Mutating a minibinder against a YbaK domain protein

The target is a YbaK/aminoacyl-tRNA synthetase-associated domain-containing protein from Actinomycetes.

Target sequence: METQNNTYRKLIQLLKYHRARYRIIDHEPEGVTAIASELRGHALAAAAKSIVVAVKQKSAAPAHVLAVVSGVDRVDFESIRRMYGGTRAYFAPVTTAEDLAGSVSGTVLPFTFTDQMELIVDHNLLTHEEIFFNAARLDRSLALDTVDYQKIANPRIESIAQSG

Starting minibinder sequence: SNEEKALLKKRKKEWRKKQAERARLKARLKITRAEYLAARASGAANLADVKEEFEDVRNEVYSAKLWLKVFPPQ

Modelled complex:
């Protein structure tokens, strides 16, 4: 509870500092991307689906990636594995994912506030004028200008989605 | 549309493949757990390697389960 409130506040402070173009969308609690997109009134393709991925490395602790793809896509775990030269890539265990993200499943931001995971965003998501996501809360989402997102979050941009 | 039907069919096939993968991983988990418990009980020299393999397989089983939940065919 306190951690989720802190993560939301960090996001809003960051966006205000950069004078980002965003809209707040309040809705009934929902963490499933497709259902939340219906509640918010936009195409699922414009939803940012954020997944914490662990990459097993032979001689080191796992690396972690905040993988962000369009709501209509699936994360390509093999692509992420290859980028890190790892032996396996998989969903991070739930407690690890929530600790790194600072929020619960379904509310993970497409932003990192830790150097313990790398933000990687699929290029197809960035073709939309706005991206939509739950803002570290189940009952509040943002529509964020995509140009402002790229400038502020400064993600590594790759092809990490399975084409459908 | 025909494109939507083709995508659904492809995703159902991928979903079934992931189910089969999860089943194989669960079987491997039973084996690696047994090997780990035996190595721990005997103080085997390879305990660390056996423990790591058991933990890796457990993580893969969890990930396959979550994949099936997060990426349904539709």
């Amino acid at each position: 509870m306190e951690t989720q409130n802190n993560t939301y506040r960090k996001l809003i402070q960051l966006l205000k500092y950069h004078r980002a173009r965003y809209r707040i969308i309040d809705h009934e609690p929902e963490g499933v991307t497709a259902i939340a997109s219906e509640l918010r009134g936009h195409a699922l393709a414009a939803a940012a689906k954020s997944i914490v991925v662990a990459v097993k490395q032979k001689s080191a602790a796992p690396a972690h990636v905040l993988a962000v793809v369009s709501g209509v896509d699936r994360v390509d775990f093999e692509s992420i594995r290859r980028m890190y030269g790892g032996t396996r890539a998989y969903f991070a265990p739930v407690t690890t994912a929530e600790d790194l993200a600072g929020s619960v499943s379904g509310t993970v931001l497409p932003f990192t506030f830790t150097d313990q995971m790398e933000l990687i965003v699929d290029h197809n998501l960035l073709t939309h004028e706005e991206i939509f996501f739950n803002a570290a809360r189940l009952d509040r989402s943002l529509a964020l200008d995509t140009v402002d997102y790229q400038k502020i979050a400064n993600p590594r941009i790759e092809s990490i989605a399975q084409s459908g | 549309s025909n494109e939507e039907k083709a995508l659904l069919k492809k995703r159902k096939k991928e979903w079934r493949k992931k189910q089969a993968e999860r089943a194989r991983l669960k079987a491997r988990l039973k084996i690696t757990r047994a090997e780990y418990l035996a190595a721990r009980a005997s103080g085997a020299a390879n305990l660390a390697d056996v423990k790591e393999e058991f933990e890796d397989v457990r993580n893969e089983v969890y990930s396959a389960k979550l994949w099936l939940k997060v990426f349904p065919p539709q």

All structures and mutational effects described here are computed predictions, and none has been checked by experiment.

What happens with S63V, in the binder's second helix?

Prediction: The mutation is strongly disfavored by the calculation. In the starting design, which is our parent, Ser63 sits against the target's Tyr90 and Phe91 and forms a hydrogen bond with the Phe91 backbone. With valine there, no reliable binding mode emerges. Valine lacks the hydroxyl and branches close to the backbone, so it probably both removes the bond and crowds a close approach to the target strand. Ser63 stays.

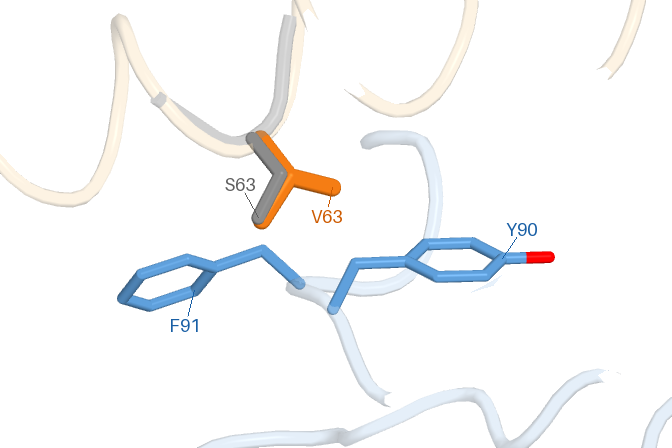
S63V overlaid on the parent's pose near target Tyr90 and Phe91, with the old side chain in gray, the new one in orange and target residues in blue. Only one of the repeated predictions is pictured each time, with dashes for its possible hydrogen bonds; the discussion ignores those that don't recur across predictions.

How does the binder fare with E14Y, N59W and W67D together?

Prediction: This combination is predicted to be highly deleterious. In the parent, Glu14 on the first helix forms a salt bridge with target Arg74. On the second helix, Asn59 rests against target Tyr90, and Trp67 against target Arg74, Phe77 and Phe91. The variant cannot be placed with confidence and is dropped. Losing a charge pair and putting a carboxylate beside aromatic rings both look costly, but the three effects cannot be separated.

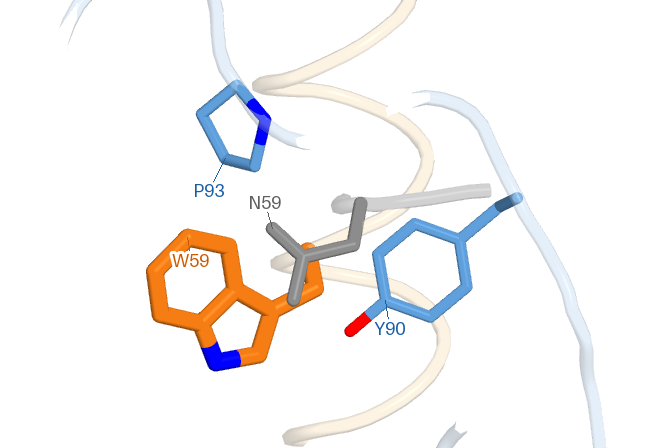
N59W, shown with target Tyr90 and Pro93.

What about F71Q, in the loop after the second helix?

Prediction: Predicted affinity decreases sharply. The parent's Phe71 nestles among target Ile51, Arg74 and Phe91, and its backbone makes a hydrogen bond to Arg74. The glutamine variant has no dependable placement. A flexible, polar amide is probably a poor substitute for a ring on this largely nonpolar patch, and the parent is retained.

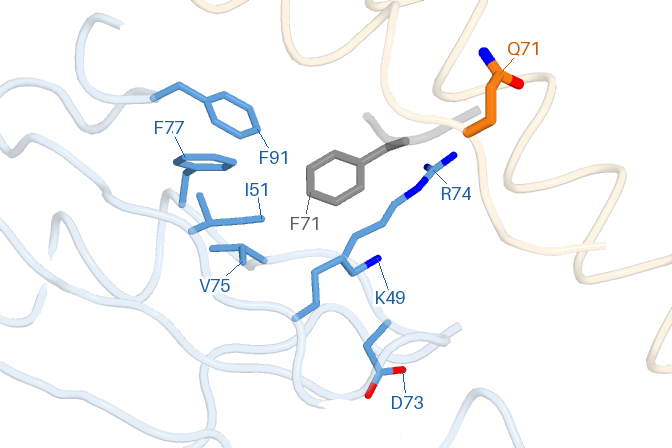
F71Q overlaid on the parent's pose, among target residues including Ile51, Arg74, Phe77 and Phe91.

What does V70M do at the end of the second helix?

Prediction: It is predicted to be neutral. Methionine leans on target Phe91 just as valine does. Elsewhere, binder Asn59 gains a contact with target Pro93, while binder Arg11 loses its hydrogen bond to the target's Val72 backbone and binder Trp67 loses touch with target Arg74. The longer nonpolar chain seems tolerated without adding anything overall, so Val70 remains.

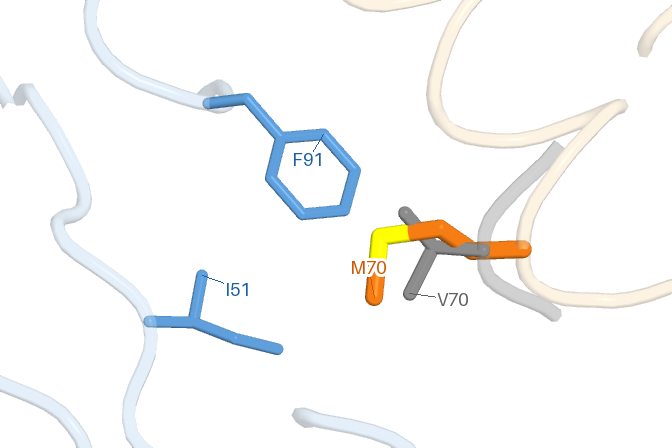
V70M, shown with target Ile51 and Phe91.

What if L66M, V70Y and P73D are combined?

Prediction: The set is computed to be very unfavorable. The parent's Leu66 and Val70 both lie against target Phe91, while its loop residue Pro73 only grazes target Arg74. No convincing complex is found for the variant, which is discarded. Tyrosine might be too bulky beside Phe91, or losing proline might loosen the loop, but this variant isolates neither cause.

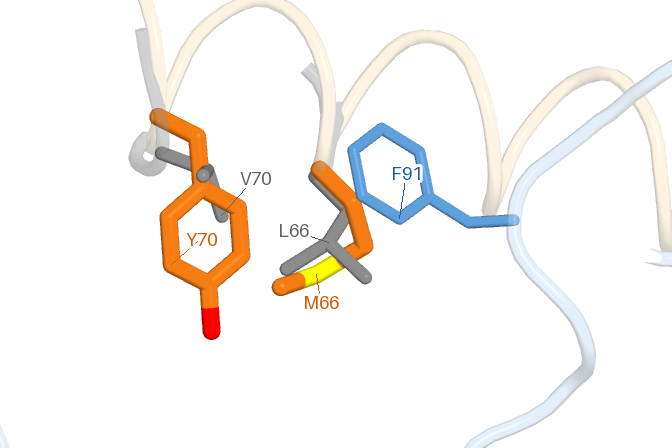
V70Y and L66M, shown with target Phe91.

How does E60D, on the second helix, compare with the parent?

Prediction: Predicted affinity increases substantially. Binder Glu60 lies along target Arg88 and forms a salt bridge with it. Aspartate, one methylene shorter, gives up the packing but keeps the bridge, and binder Asp56 gains a backbone hydrogen bond to the same arginine. The shorter acid may hold the charge pair with less flexibility and let Arg88 settle closer to the helix. This variant becomes the parent.

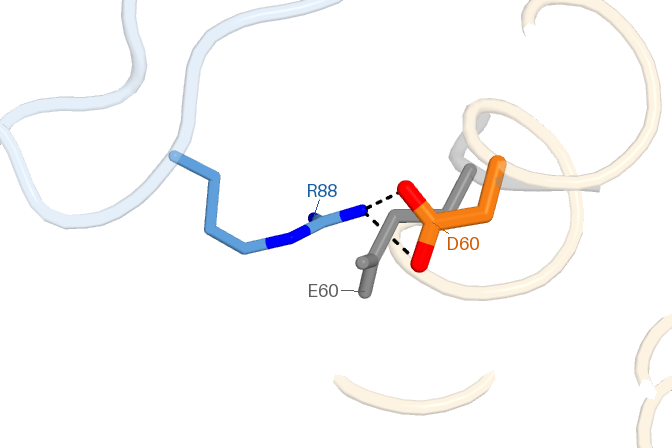
E60D, shown with target Arg88.

What comes of making N59F, F71Y and P72D at once?

Prediction: The calculation strongly disfavors the trio. In the parent, Asn59 meets target Tyr90, Pro72 brushes target Arg74, and Phe71 is surrounded by target Ile51, Arg74, Val75, Phe77 and Phe91. The variant's position on the target is uncertain. A hydroxyl added at binder position 71 could be hard to bury, although the other mutations may also contribute. None is carried forward.

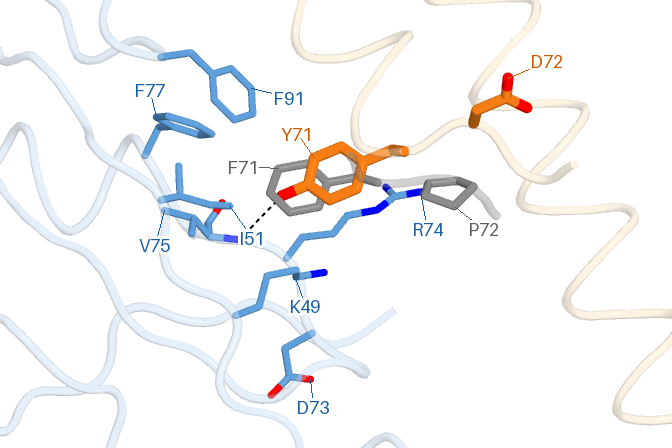
F71Y and P72D, with target residues including Ile51, Arg74, Val75, Phe77 and Phe91.

What does L66M do on its own?

Prediction: The mutation is predicted to be beneficial. Leucine and methionine both contact target Phe91 from the second helix, so the contacts alone do not explain the gain. Methionine's flexible, sulfur-containing chain may fit the ring more comfortably. Met66 joins the parent, and the result hints that V70Y or P73D was the trouble in the earlier combination.

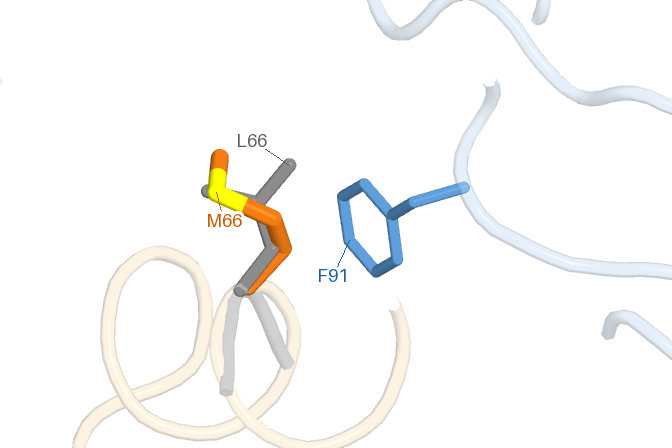
L66M, shown with target Phe91.

And A6K, T32V and N59D as a group?

Prediction: Together they are favored by the calculation. Binder positions 6 and 32, on the first helix, have no persistent contact with the target before or after. Binder Asp59 rests on target Tyr90 as asparagine did. An extra negative charge may suit the neighborhood of target Arg88, but no new salt bridge appears and no single mutation can take the credit. All three enter the parent.

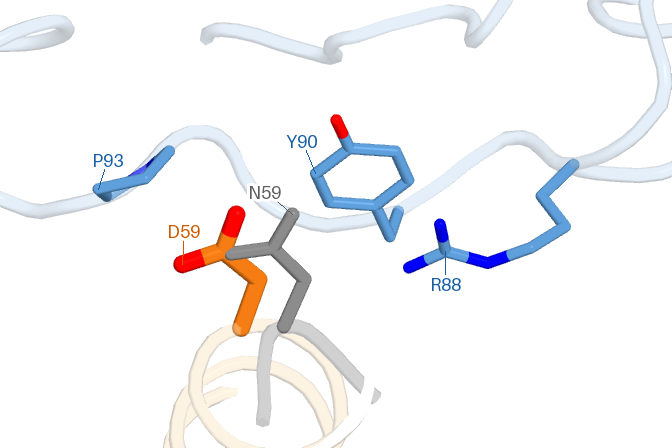
N59D, shown with target Arg88, Tyr90 and Pro93.

What is the effect of W15E, on the first helix?

Prediction: Predicted affinity is essentially unchanged. Binder Trp15 makes only glancing contact with target Arg74, and glutamate makes no lasting contact at all. Even a large aromatic residue can apparently be dispensable at the fringe of an interface. With nothing gained, the parent keeps Trp15.

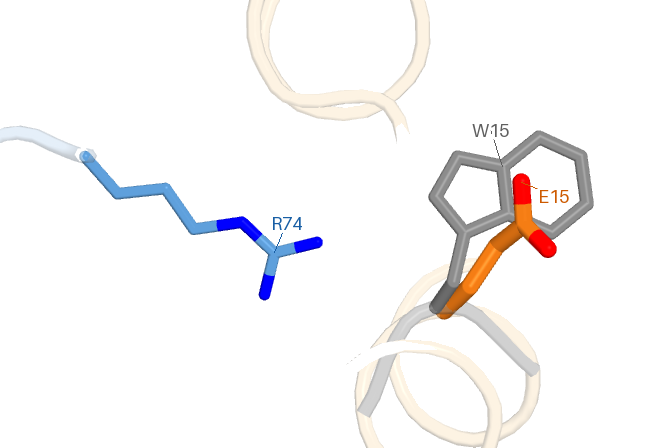
W15E, shown with target Arg74.

How does the loop mutation P72D behave alone?

Prediction: It is computed to be neutral. Proline's faint contact with target Arg74 disappears, while binder Arg11 gains a backbone hydrogen bond to that arginine and binder Trp67 picks up target Phe77. The mutation is not adopted. It does suggest that N59F, F71Y or both drove the earlier triple's decline, though the parent has changed since then.

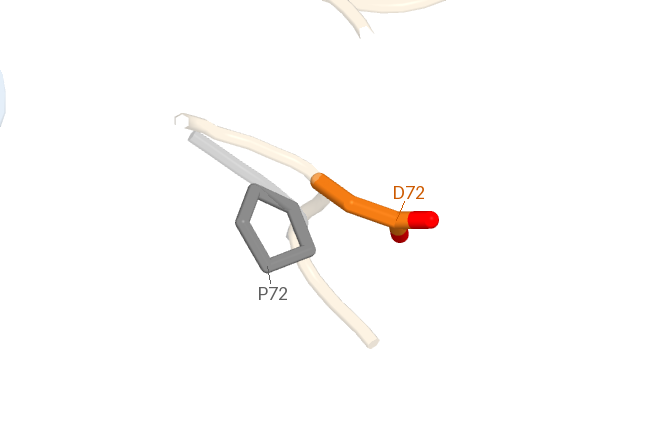
P72D, with no target residue near enough to be drawn.

What happens when D56Q, D60Q and M66F all go into the second helix?

Prediction: Predicted affinity falls steeply. The parent's Asp56 forms salt bridges with target Lys56 and Arg88, its Asp60 also pairs with Arg88, and its Met66 touches target Phe91. The variant yields no trustworthy complex and is set aside. Neutralizing two acids that face a basic patch is a plausible cause, but a rigid ring at position 66 could share the blame.

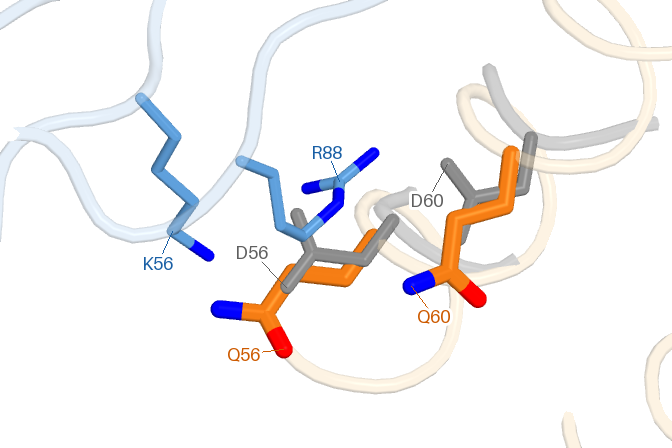
D56Q and D60Q overlaid on the parent's pose, with target Lys56 and Arg88.

Where does A27E, on the first helix, leave the design?

Prediction: The calculation neither favors nor disfavors it. Binder position 27 has no regular contact with the target as either alanine or glutamate, so the new charge appears to have no partner across the interface. The parent is unchanged.

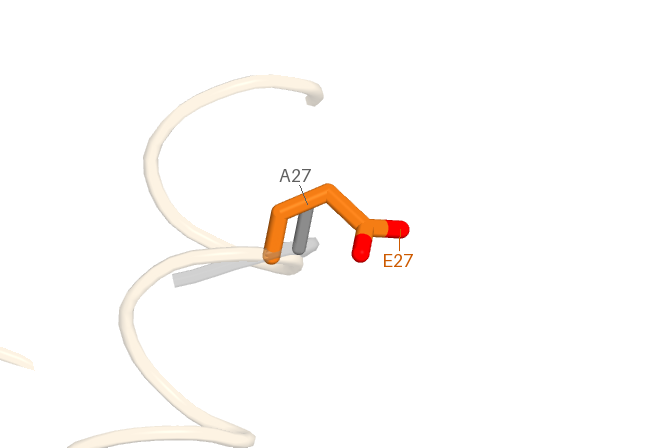
A27E, with no target residue within drawing range.

What does K10R do in the same helix?

Prediction: This swap is predicted to be neutral. Binder Lys10 lies against Gly164, the last residue of the target sequence, and donates a hydrogen bond to its backbone. Arginine keeps the bond and loses the packing. Either long, basic side chain seems able to do the job, and Lys10 stays.

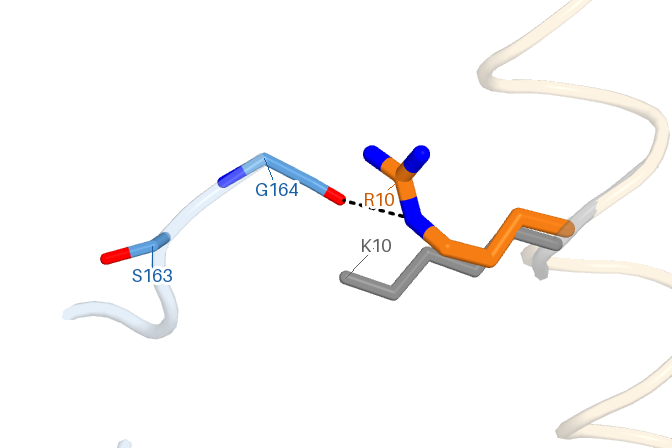
K10R, shown with target Ser163 and Gly164.

How does V70A fare?

Prediction: It is computed to be unfavorable. In the current parent, Val70 contacts both Lys49 and Phe91 of the target. Alanine still reaches Phe91, but trades the packing against Lys49 for a backbone hydrogen bond to it. Since methionine was tolerated here, the position probably needs more nonpolar bulk than a methyl group supplies. Valine is kept.

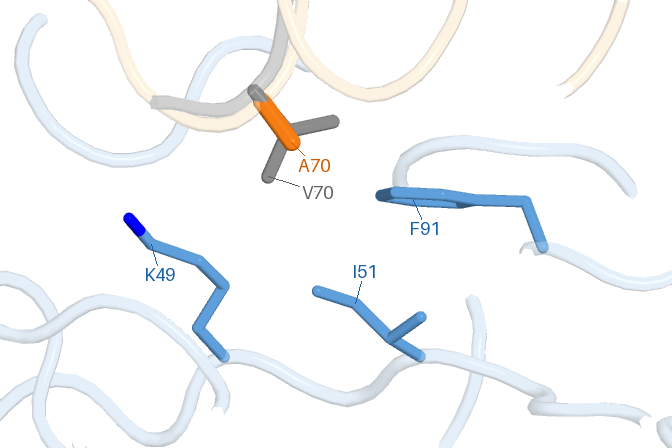
V70A, shown with target Lys49, Ile51 and Phe91.

What about Y62R, on the second helix?

Prediction: Predicted affinity decreases. Binder Tyr62 covers target Ala92, Pro93 and Val94, whereas arginine finds no stable contact. A flat ring likely suits these small nonpolar residues better than a flexible, charged chain that prefers water. The parent retains Tyr62.

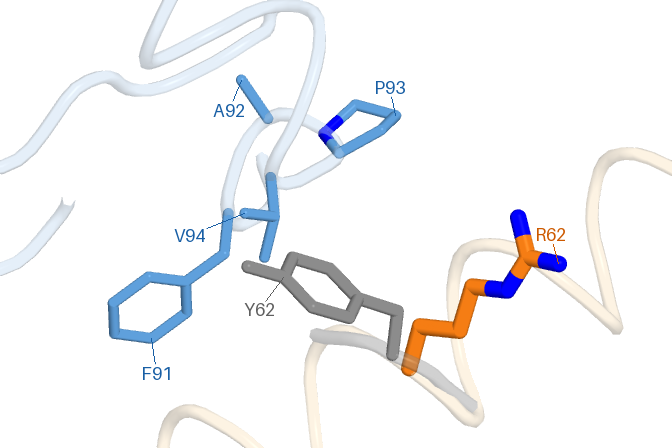
Y62R, shown with target Phe91, Ala92, Pro93 and Val94.

What is the effect of R11F, on the first helix?

Prediction: The mutation is predicted to be strongly deleterious. Binder Arg11 lies against target Arg74, despite their like charges, and forms a hydrogen bond with the target's Val72 backbone. Phenylalanine contacts target Arg74 and Gly164 but cannot make that bond. Binder Lys10 also loses its bond and packing with Gly164, and binder Phe71 loses its backbone bond to Arg74. This polar network appears to be worth more than any relief from repulsion, so Arg11 stays.

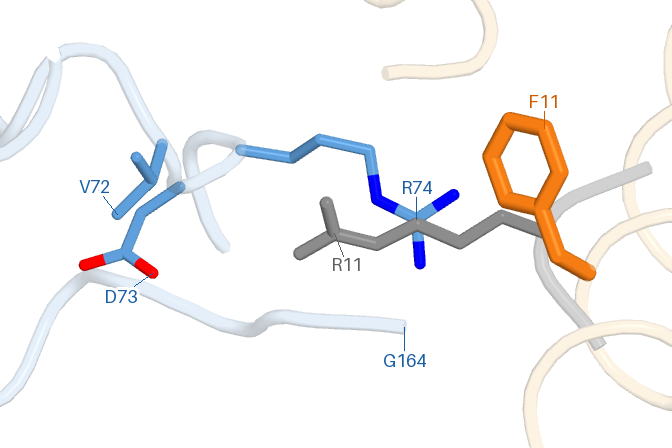
R11F, shown with target Val72, Asp73, Arg74 and Gly164.

The best design overall carries A6K, T32V, N59D, E60D and L66M. The calculation strongly favors it over the starting design, and its interface is modelled with confidence.

Final sequence: SNEEKKLLKKRKKEWRKKQAERARLKARLKIVRAEYLAARASGAANLADVKEEFEDVRDDVYSAKMWLKVFPPQ

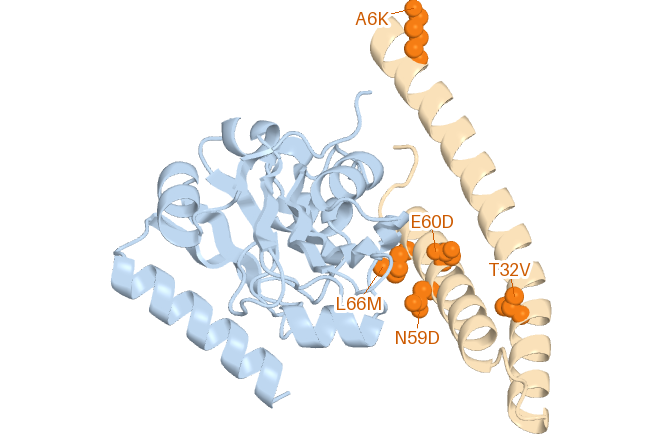
The final complex, with the target in pale blue, the binder in pale orange and side chains that differ from the start as orange spheres.

So what does this target want from a binder? The predictions favor nonpolar cover around target Phe91, supplied by the binder's Met66, Trp67, Val70 and Phe71. They prefer methionine to leucine at 66, valine or methionine to alanine at 70, and phenylalanine to glutamine at 71. Nearby, they favor a small hydrogen-bonding serine at binder position 63, facing the Phe91 backbone, and an aromatic ring at 62, over target Ala92 to Val94.

Around that core, the favored design meets the target's basic residues with acids. Binder Glu52 and Asp56 pair with target Lys56, binder Asp56 and Asp60 with target Arg88, and binder Glu14 with target Arg74. The short acid at 60 is strongly preferred to the long one. Evidence for the binder's Glu14, Asp56 and Trp67 is less direct, since they change only in combinations, and Glu52 is never varied. At binder positions 10 and 11, the predictions support long hydrogen-bond donors that reach the target backbone.

The changes they argue against are valine at binder position 63, arginine at 62, alanine at 70, glutamine at 71, phenylalanine at 11 and, probably, neutralizing the acids that face target Lys56 and Arg88. Acids added at 15, 27 or 72, where they find no target partner, bring no predicted gain.